The surface that the binder covered on its target, a 3H domain-containing protein from Clostridium, consisted mostly of β-strands, with nonpolar side chains bordered by charged and polar ones. The binder, a 63-residue minibinder, laid two helices across it. All structures and binding outcomes described here came from computation, and none was measured.

Target sequence: MRAKGENIIATPDGYSLIEKNNRYRDVIVTKHSNEDLKREMEIIVKYGGIIEDVIISHSVYGEITGSIMVKNLNDLNKFLERYNSNDTIPLSMLTNGIHMHIISSIDKESMELIKKELKDEGFLI

Starting binder sequence: SNSSEIRAEIATIKNLIKAIIRRIRRLLRSPDAKDPRTRRLIRRLAEVAEELAEILEELEKQQ

Predicted structure:
Amino acid sequence: MRAKGENIIATPDGYSLIEKNNRYRDVIVTKHSNEDLKREMEIIVKYGGIIEDVIISHSVYGEITGSIMVKNLNDLNKFLERYNSNDTIPLSMLTNGIHMHIISSIDKESMELIKKELKDEGFLI
Amino acid sequence: SNSSEIRAEIATIKNLIKAIIRRIRRLLRSPDAKDPRTRRLIRRLAEVAEELAEILEELEKQQ
């Protein structure tokens, strides 16, 4: 795709090239208790962030990664509902600690606001 | 007192660095590898891995 034509095109892979090229993607690593997971994600979506991936590394279960595309509070609530309903060992114990997100925002300024609030809450490492 | 917590944190960070390297390799093999957004994401992943390696070094001094 040429840059001139790329700004407007919807593609078979389900994404507009404009949206791909215009969103500011970043990587964050957070550490917090399980009780703070919802608040971390709420901060991200509050500023228009999309949580594209969650990457968790566990000493016994290894790398756990998921493409989740959480864009708003409704998506977040559905995600948490699924996670909390799943097993004899809550998935929340697997997220109690350090994990990584790939997130995107409309622009760099929004990402800086997200990171500032996450840092102010003590979640960023 | 906190020795087992530090050991667990070290293991988690080592595994996360490995996961980052695997993600970088996957992105480098993708059809989008030359796309500027993908190249920036790869750079950010590499920077995060470097930051985690620095944290790892500090934690290992505490053992």

At the start, the binder's first helix set Leu16 and Ile20 against target Met100, while Glu9, Arg22 and Arg23 formed salt bridges with target Lys31, Glu63 and Asp53, respectively. Its second helix placed Leu41, Leu45, Val48 and Leu52 along target Ile102, Val27 and Val29. Each trial was made on, and compared with, the best design so far, called the template.

In trial 1, the Ile55→His variant was predicted to be better able to bind the target. The binder's Ile55, on the second helix, had made no steady contact, and histidine only grazed target Ile125. So light a touch did not readily explain the gain. His55 entered the template.

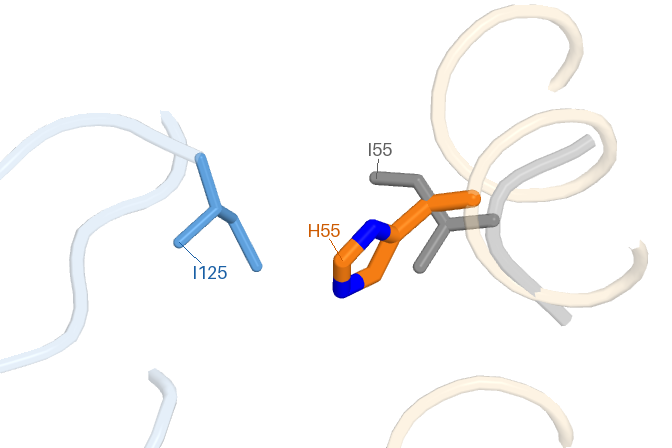
Binder Ile55→His beside target Ile125, with the old side chain in gray, the new one in orange and target residues in blue. In every panel, a dashed line is a polar contact in that particular model; a bond that most other predictions lack is treated as absent in the text.

In trial 2, the modelled affinity conferred by Arg22→Thr with Arg44→His fell far below the template's. Binder Arg22 had paired with target Glu63, while Arg44 had packed and paired with target Asp26 and hydrogen-bonded to the Val27 backbone. The variant could not be placed reliably on the target. Both replacements were shorter and mostly uncharged, but their effects could not be separated, and neither was kept.

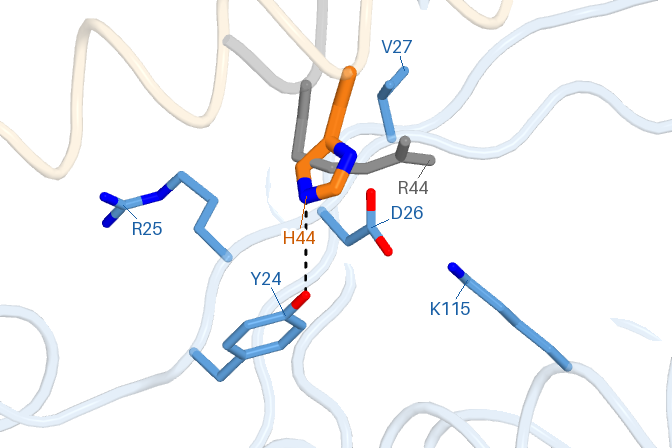
Binder Arg44→His with target Tyr24, Arg25, Asp26, Val27 and Lys115.

Once Glu9→Val and Arg22→Lys were made in trial 3, the binder was expected to grip the target far more loosely. Valine gave up the glutamate's salt bridge to target Lys31 and its packing on Ile98, resting instead on Asn96, which also gained a backbone hydrogen bond with binder Ala8. Lys22 scarcely reached target Glu63. Losing two ion pairs may have been costly, though neither mutation could be blamed alone. Both were dropped.

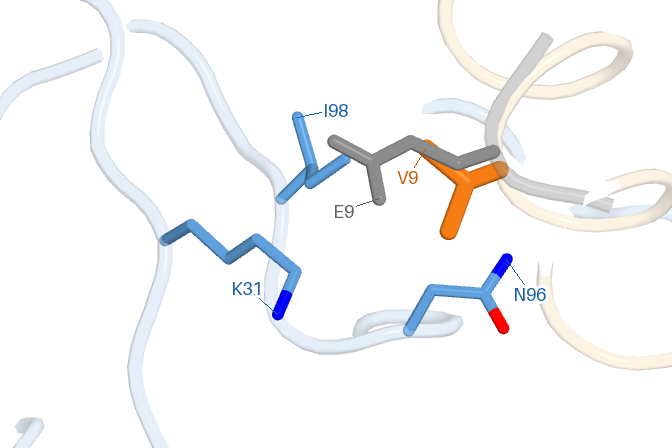
Binder Glu9→Val with target Lys31, Asn96 and Ile98.

As for Arg44→Lys in trial 4, the binder ended up with worse predicted binding. Lysine kept the salt bridge to target Asp26 and packed against Asp26 and Val27, but lost the hydrogen bond to the Val27 backbone. Positive charge alone was apparently insufficient, perhaps because arginine's broad guanidinium group can donate hydrogen bonds to several partners at once. Arg44 stayed.

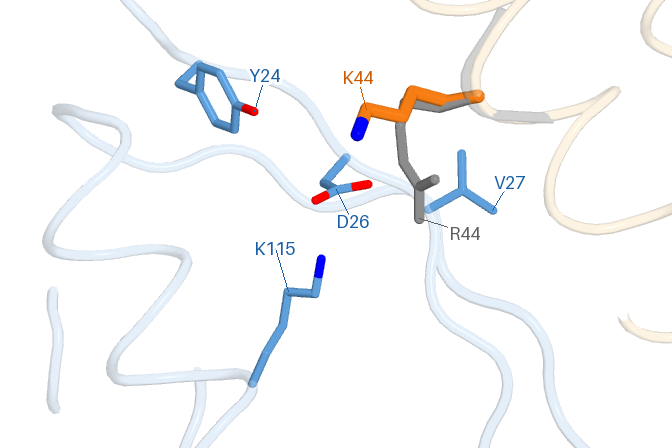
Binder Arg44→Lys with target Tyr24, Asp26, Val27 and Lys115.

The Leu52→Phe variant of trial 5 was judged far less able to bind in the prediction. Leucine, on the binder's second helix, had rested against target Val29, and with phenylalanine no dependable bound arrangement emerged. The larger, rigid ring may not have fitted there, and leucine was retained.

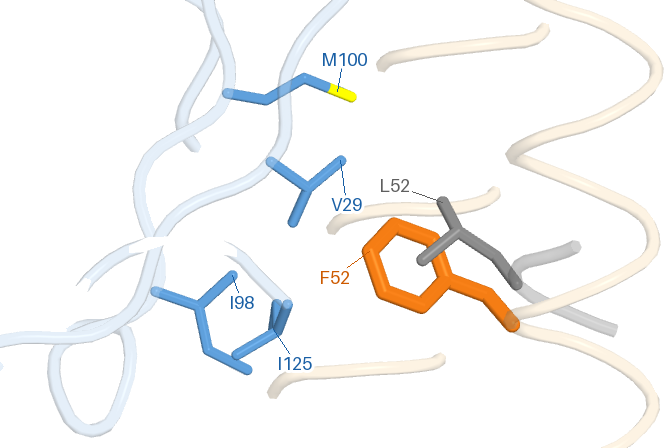
Binder Leu52→Phe with target Val29, Ile98, Met100 and Ile125.

In trial 6, the computed affinity conferred by Arg37→Glu roughly equalled the template's. Binder Arg37 had hydrogen-bonded to the backbone of target Lys20 and leaned on Asn21. Glutamate merely brushed target Arg23, Tyr24 and Arg25, while binder His55 settled against Ile125. Tolerance of a reversed charge suggested that the arginine contributed little. The template was unchanged.

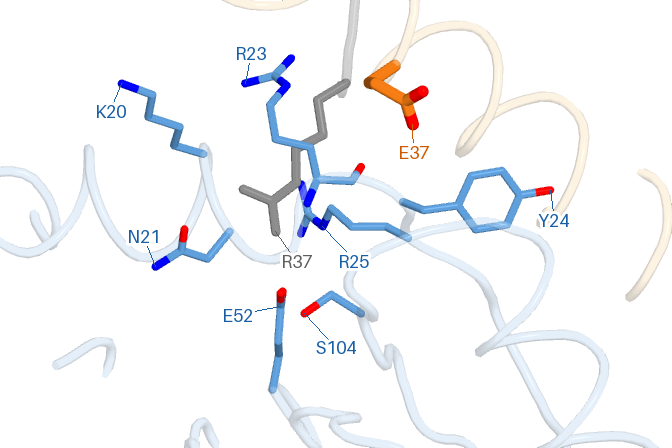
Binder Arg37→Glu with target Lys20, Asn21, Arg23, Tyr24 and Arg25.

With Leu16→Arg in trial 7, the binder was predicted to hold the target much more loosely. Leucine had packed from the first helix onto target Val29 and Met100, whereas the arginine variant found no trustworthy position. Burying a long, charged side chain among nonpolar ones would probably have been expensive, and the mutation was discarded.

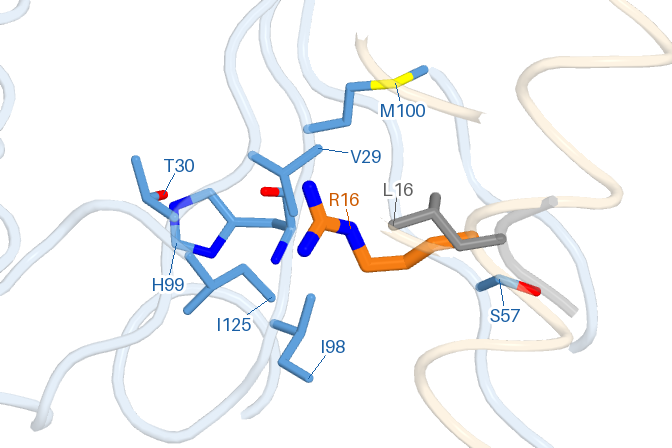
Binder Leu16→Arg, overlaid on the template's pose, with target Val29, Ile98 and Met100.

Trial 8 combined Leu16→Ile and Arg23→Ser, and the binder came out binding worse in the model. Isoleucine kept target Met100 but traded Val29 for Ile98. Serine lost the arginine's salt bridge to target Asp53 and barely met target Ile55, although binder Asn15 gained a hydrogen bond to Ser57. Either the altered packing or the missing charge could have been responsible, and neither mutation went forward.

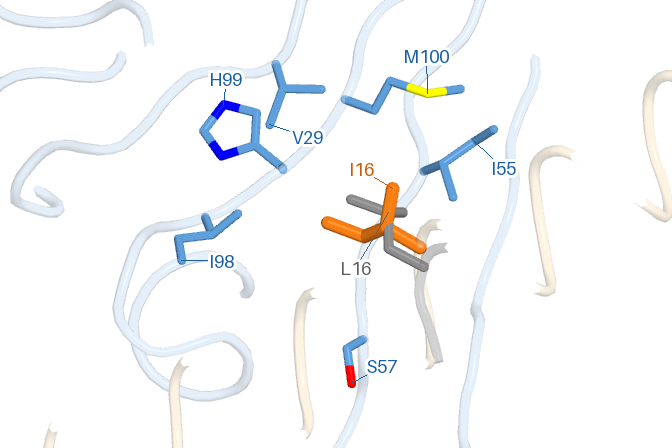
Binder Leu16→Ile with target Val29, Ile55, Ser57, Ile98 and Met100.

The Arg22→Tyr variant of trial 9 was predicted to leave the binder about as able to bind. Tyrosine only skimmed target Glu63, where arginine had formed a salt bridge, and binder Arg37 picked up a hydrogen bond to the backbone of target Arg23. That salt bridge thus looked dispensable, which cast suspicion on the mutations at positions 44 and 9 in trials 2 and 3, without proving them responsible. Arg22 remained.

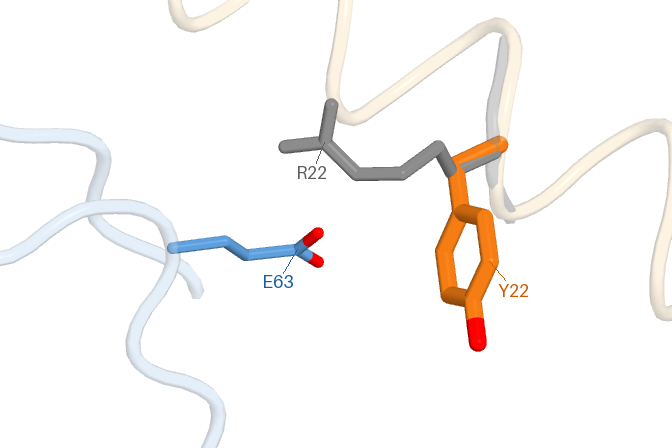
Binder Arg22→Tyr beside target Glu63.

In trial 10, the affinity expected from Asp35→Lys approximately matched the template's. Neither side chain, in the loop between the binder's helices, made lasting contact with the target, which probably explained the indifference to charge. Lysine was not adopted.

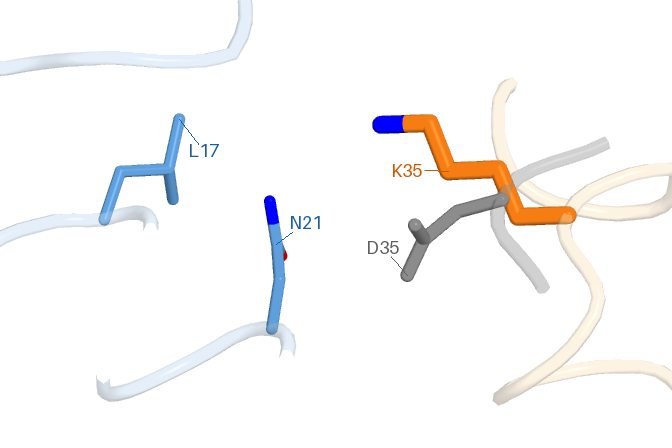
Binder Asp35→Lys with target Leu17 and Asn21.

Once Leu52→Tyr was introduced in trial 11, the binder's predicted grip was far looser. Leucine's contact with target Val29 gave way to a complex that could not be modelled with confidence. Since phenylalanine had fared similarly, aromatic bulk seemed a likelier cause than the hydroxyl group. Leu52 stayed.

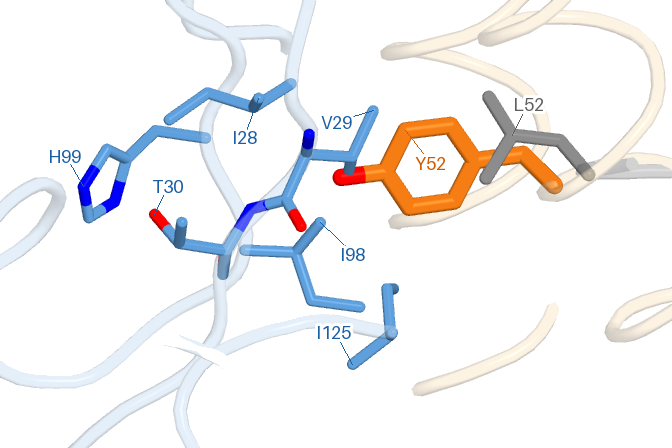
Binder Leu52→Tyr, overlaid on the template's pose, with target Ile28, Val29, Ile98 and Ile125.

As for Ala19→Val with Leu45→Trp in trial 12, the binder ended up binding better by prediction. Valine packed on target Glu63, as alanine had. Tryptophan kept leucine's contacts with target Val27 and Met100 and extended to target Ile55 and Ile102. Binder Arg23 switched its salt bridge from target Asp53 to Glu63, hydrogen-bonded to Thr65 and packed on target Ile55, while binder Arg22 lost Glu63 and Leu41 lost Ile102. The indole's wider nonpolar coverage was a plausible cause, but neither mutation was tested alone. Both joined the template.

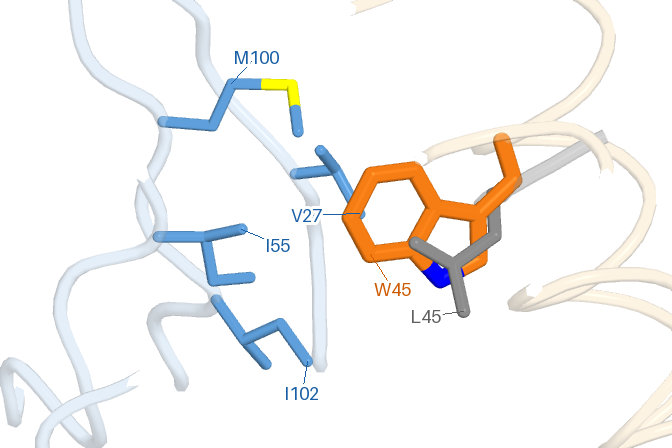
Binder Leu45→Trp with target Val27, Ile55, Met100 and Ile102.

The Asp32→Thr variant of trial 13 appeared, as modelled, just about as able to bind. This binder loop position had no steady target contact before or after, and a new contact between binder Leu16 and target Ile56 brought no evident benefit. The template stood.

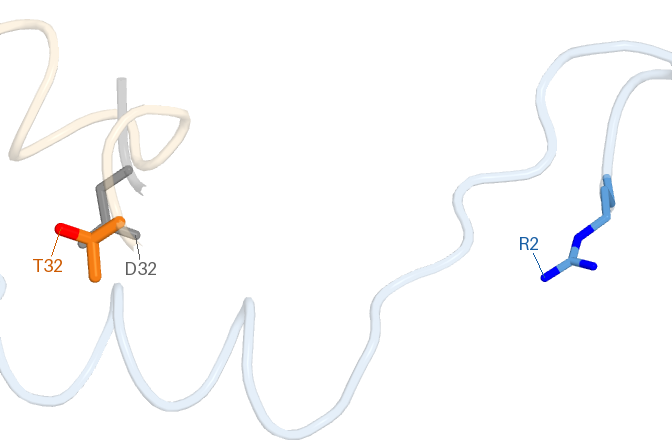
Binder Asp32→Thr with target Arg2.

In trial 14, the predicted affinity conferred by Arg23→Glu trailed the template's. The binder's arginine had engaged target Ile55, Glu63 and Thr65, and glutamate held none of them. Binder Arg22 took over Glu63 from Arg23 and Arg26, and Asn15 bonded to target Ser57, but binder Glu9 and Thr12 lost packing on Lys31 and Ile98, respectively. Together with the serine in trial 8, this suggested that the acidic patch suited a long, positive side chain. Arg23 was kept.

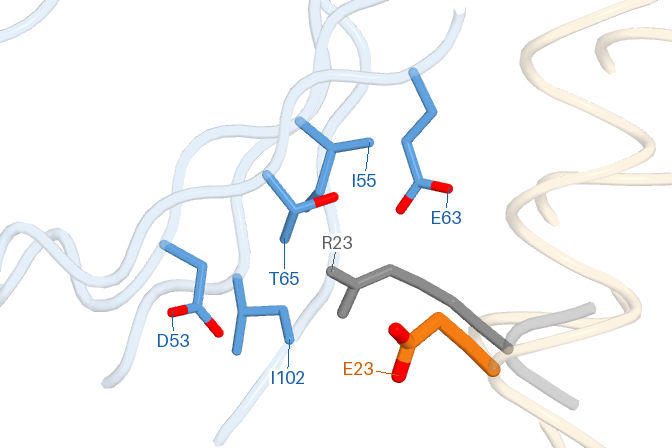
Binder Arg23→Glu with target Asp53, Ile55, Glu63 and Thr65.

Once Leu41→Phe was made in trial 15, the binder was expected to grip the target more tightly. Leucine had only brushed target Arg25 and Val27, whereas phenylalanine packed against both, plus Asp26 and Ile102. Binder Arg23 and Trp45 lost their packing on target Ile55, but the ring seemingly more than compensated by filling underused space along the strand. Phe41 was carried forward.

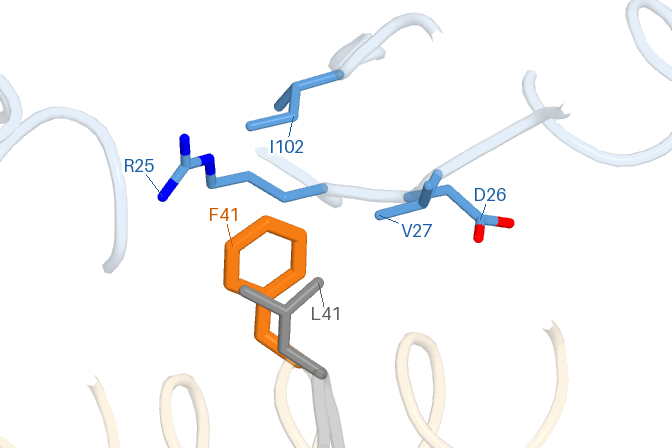
Binder Leu41→Phe with target Arg25, Asp26, Val27 and Ile102.

With Asp35→Asn in trial 16, the binder ended up with much the same computed binding. Like aspartate and lysine, asparagine made no stable target contact from this loop, so charge there again seemed unimportant. Asp35 remained.

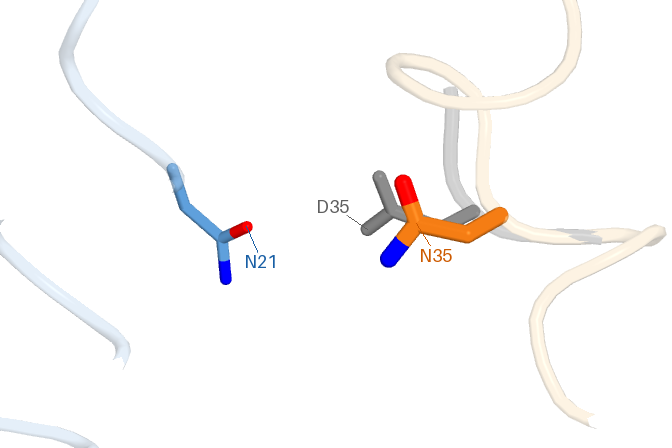
Binder Asp35→Asn with target Asn21.

The Arg37→Ala variant of trial 17 was predicted to be about equally able to bind. Binder Arg37 had by then been packing on target Asn21 and hydrogen-bonding to its backbone, and alanine made no steady contact. As with glutamate, those interactions appeared expendable. The template did not change.

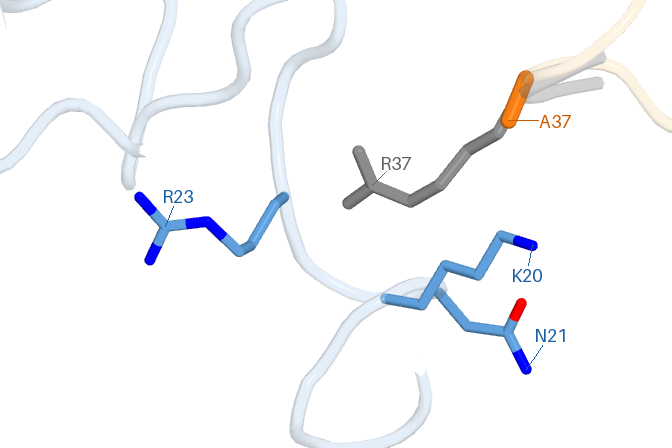
Binder Arg37→Ala with target Lys20, Asn21 and Arg23.

In trial 18, the modelled affinity conferred by Glu9→Asp was on a par with the template's. Aspartate preserved the salt bridge to target Lys31 and the packing on Ile98, and binder Glu5 also paired with Lys31. Binder Val19 lost target Met100, and Arg40 lost its hydrogen bond to the backbone of target Arg25. Either acid seemed adequate here, unlike the valine paired with Lys22 in trial 3. Glu9 was retained.

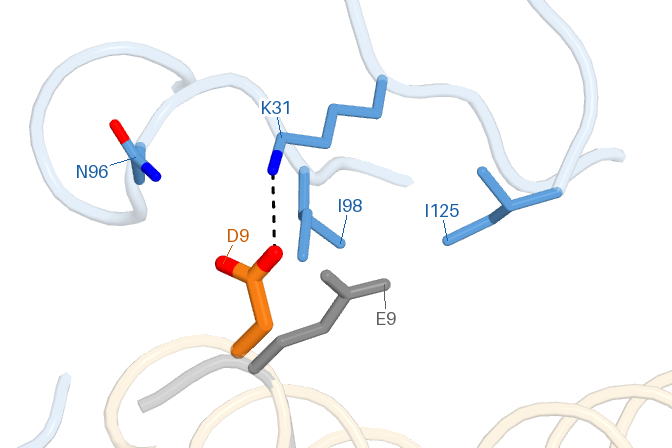
Binder Glu9→Asp with target Lys31, Asn96, Ile98 and Ile125.

The best design overall carried Ala19→Val, Leu41→Phe, Leu45→Trp and Ile55→His. It was predicted to bind far better than the starting design, with a confidently modelled interface.

Final binder sequence: SNSSEIRAEIATIKNLIKVIIRRIRRLLRSPDAKDPRTRRFIRRWAEVAEELAEHLEELEKQQ

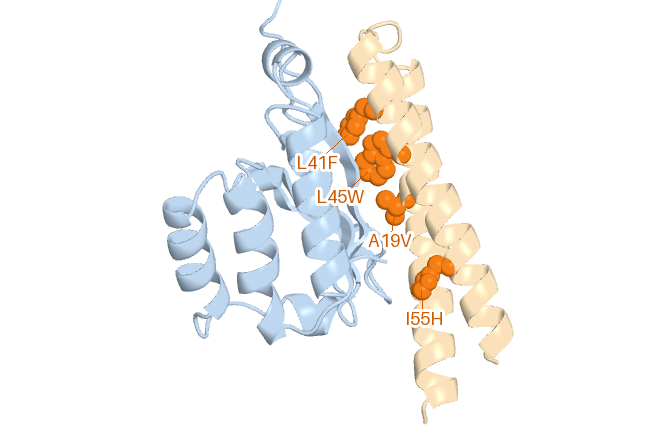
The final complex, with the target in pale blue, the binder in pale orange and side chains that differ from the start as orange spheres.

The predictions favored a nonpolar core over target Val27, Val29, Met100 and Ile102. Aromatic bulk suited binder position 41 and, alongside Val19, position 45, while leucine was preferred at 16 and 52. The untested binder residues Thr12, Ile20 and Val48 added packing, and histidine was favored at 55, against target Ile125, for unclear reasons. Around that core, the predictions favored arginine at binder position 44 for target Asp26, arginine at 23 for Glu63 and Thr65, and probably an acid at 9 for Lys31. Binder positions 32, 35 and 37 tolerated the replacements tried, as 22 tolerated tyrosine. The changes to avoid, by these predictions, were aromatic rings at 52, arginine at 16, an acid at 23 and even the conservative lysine at 44.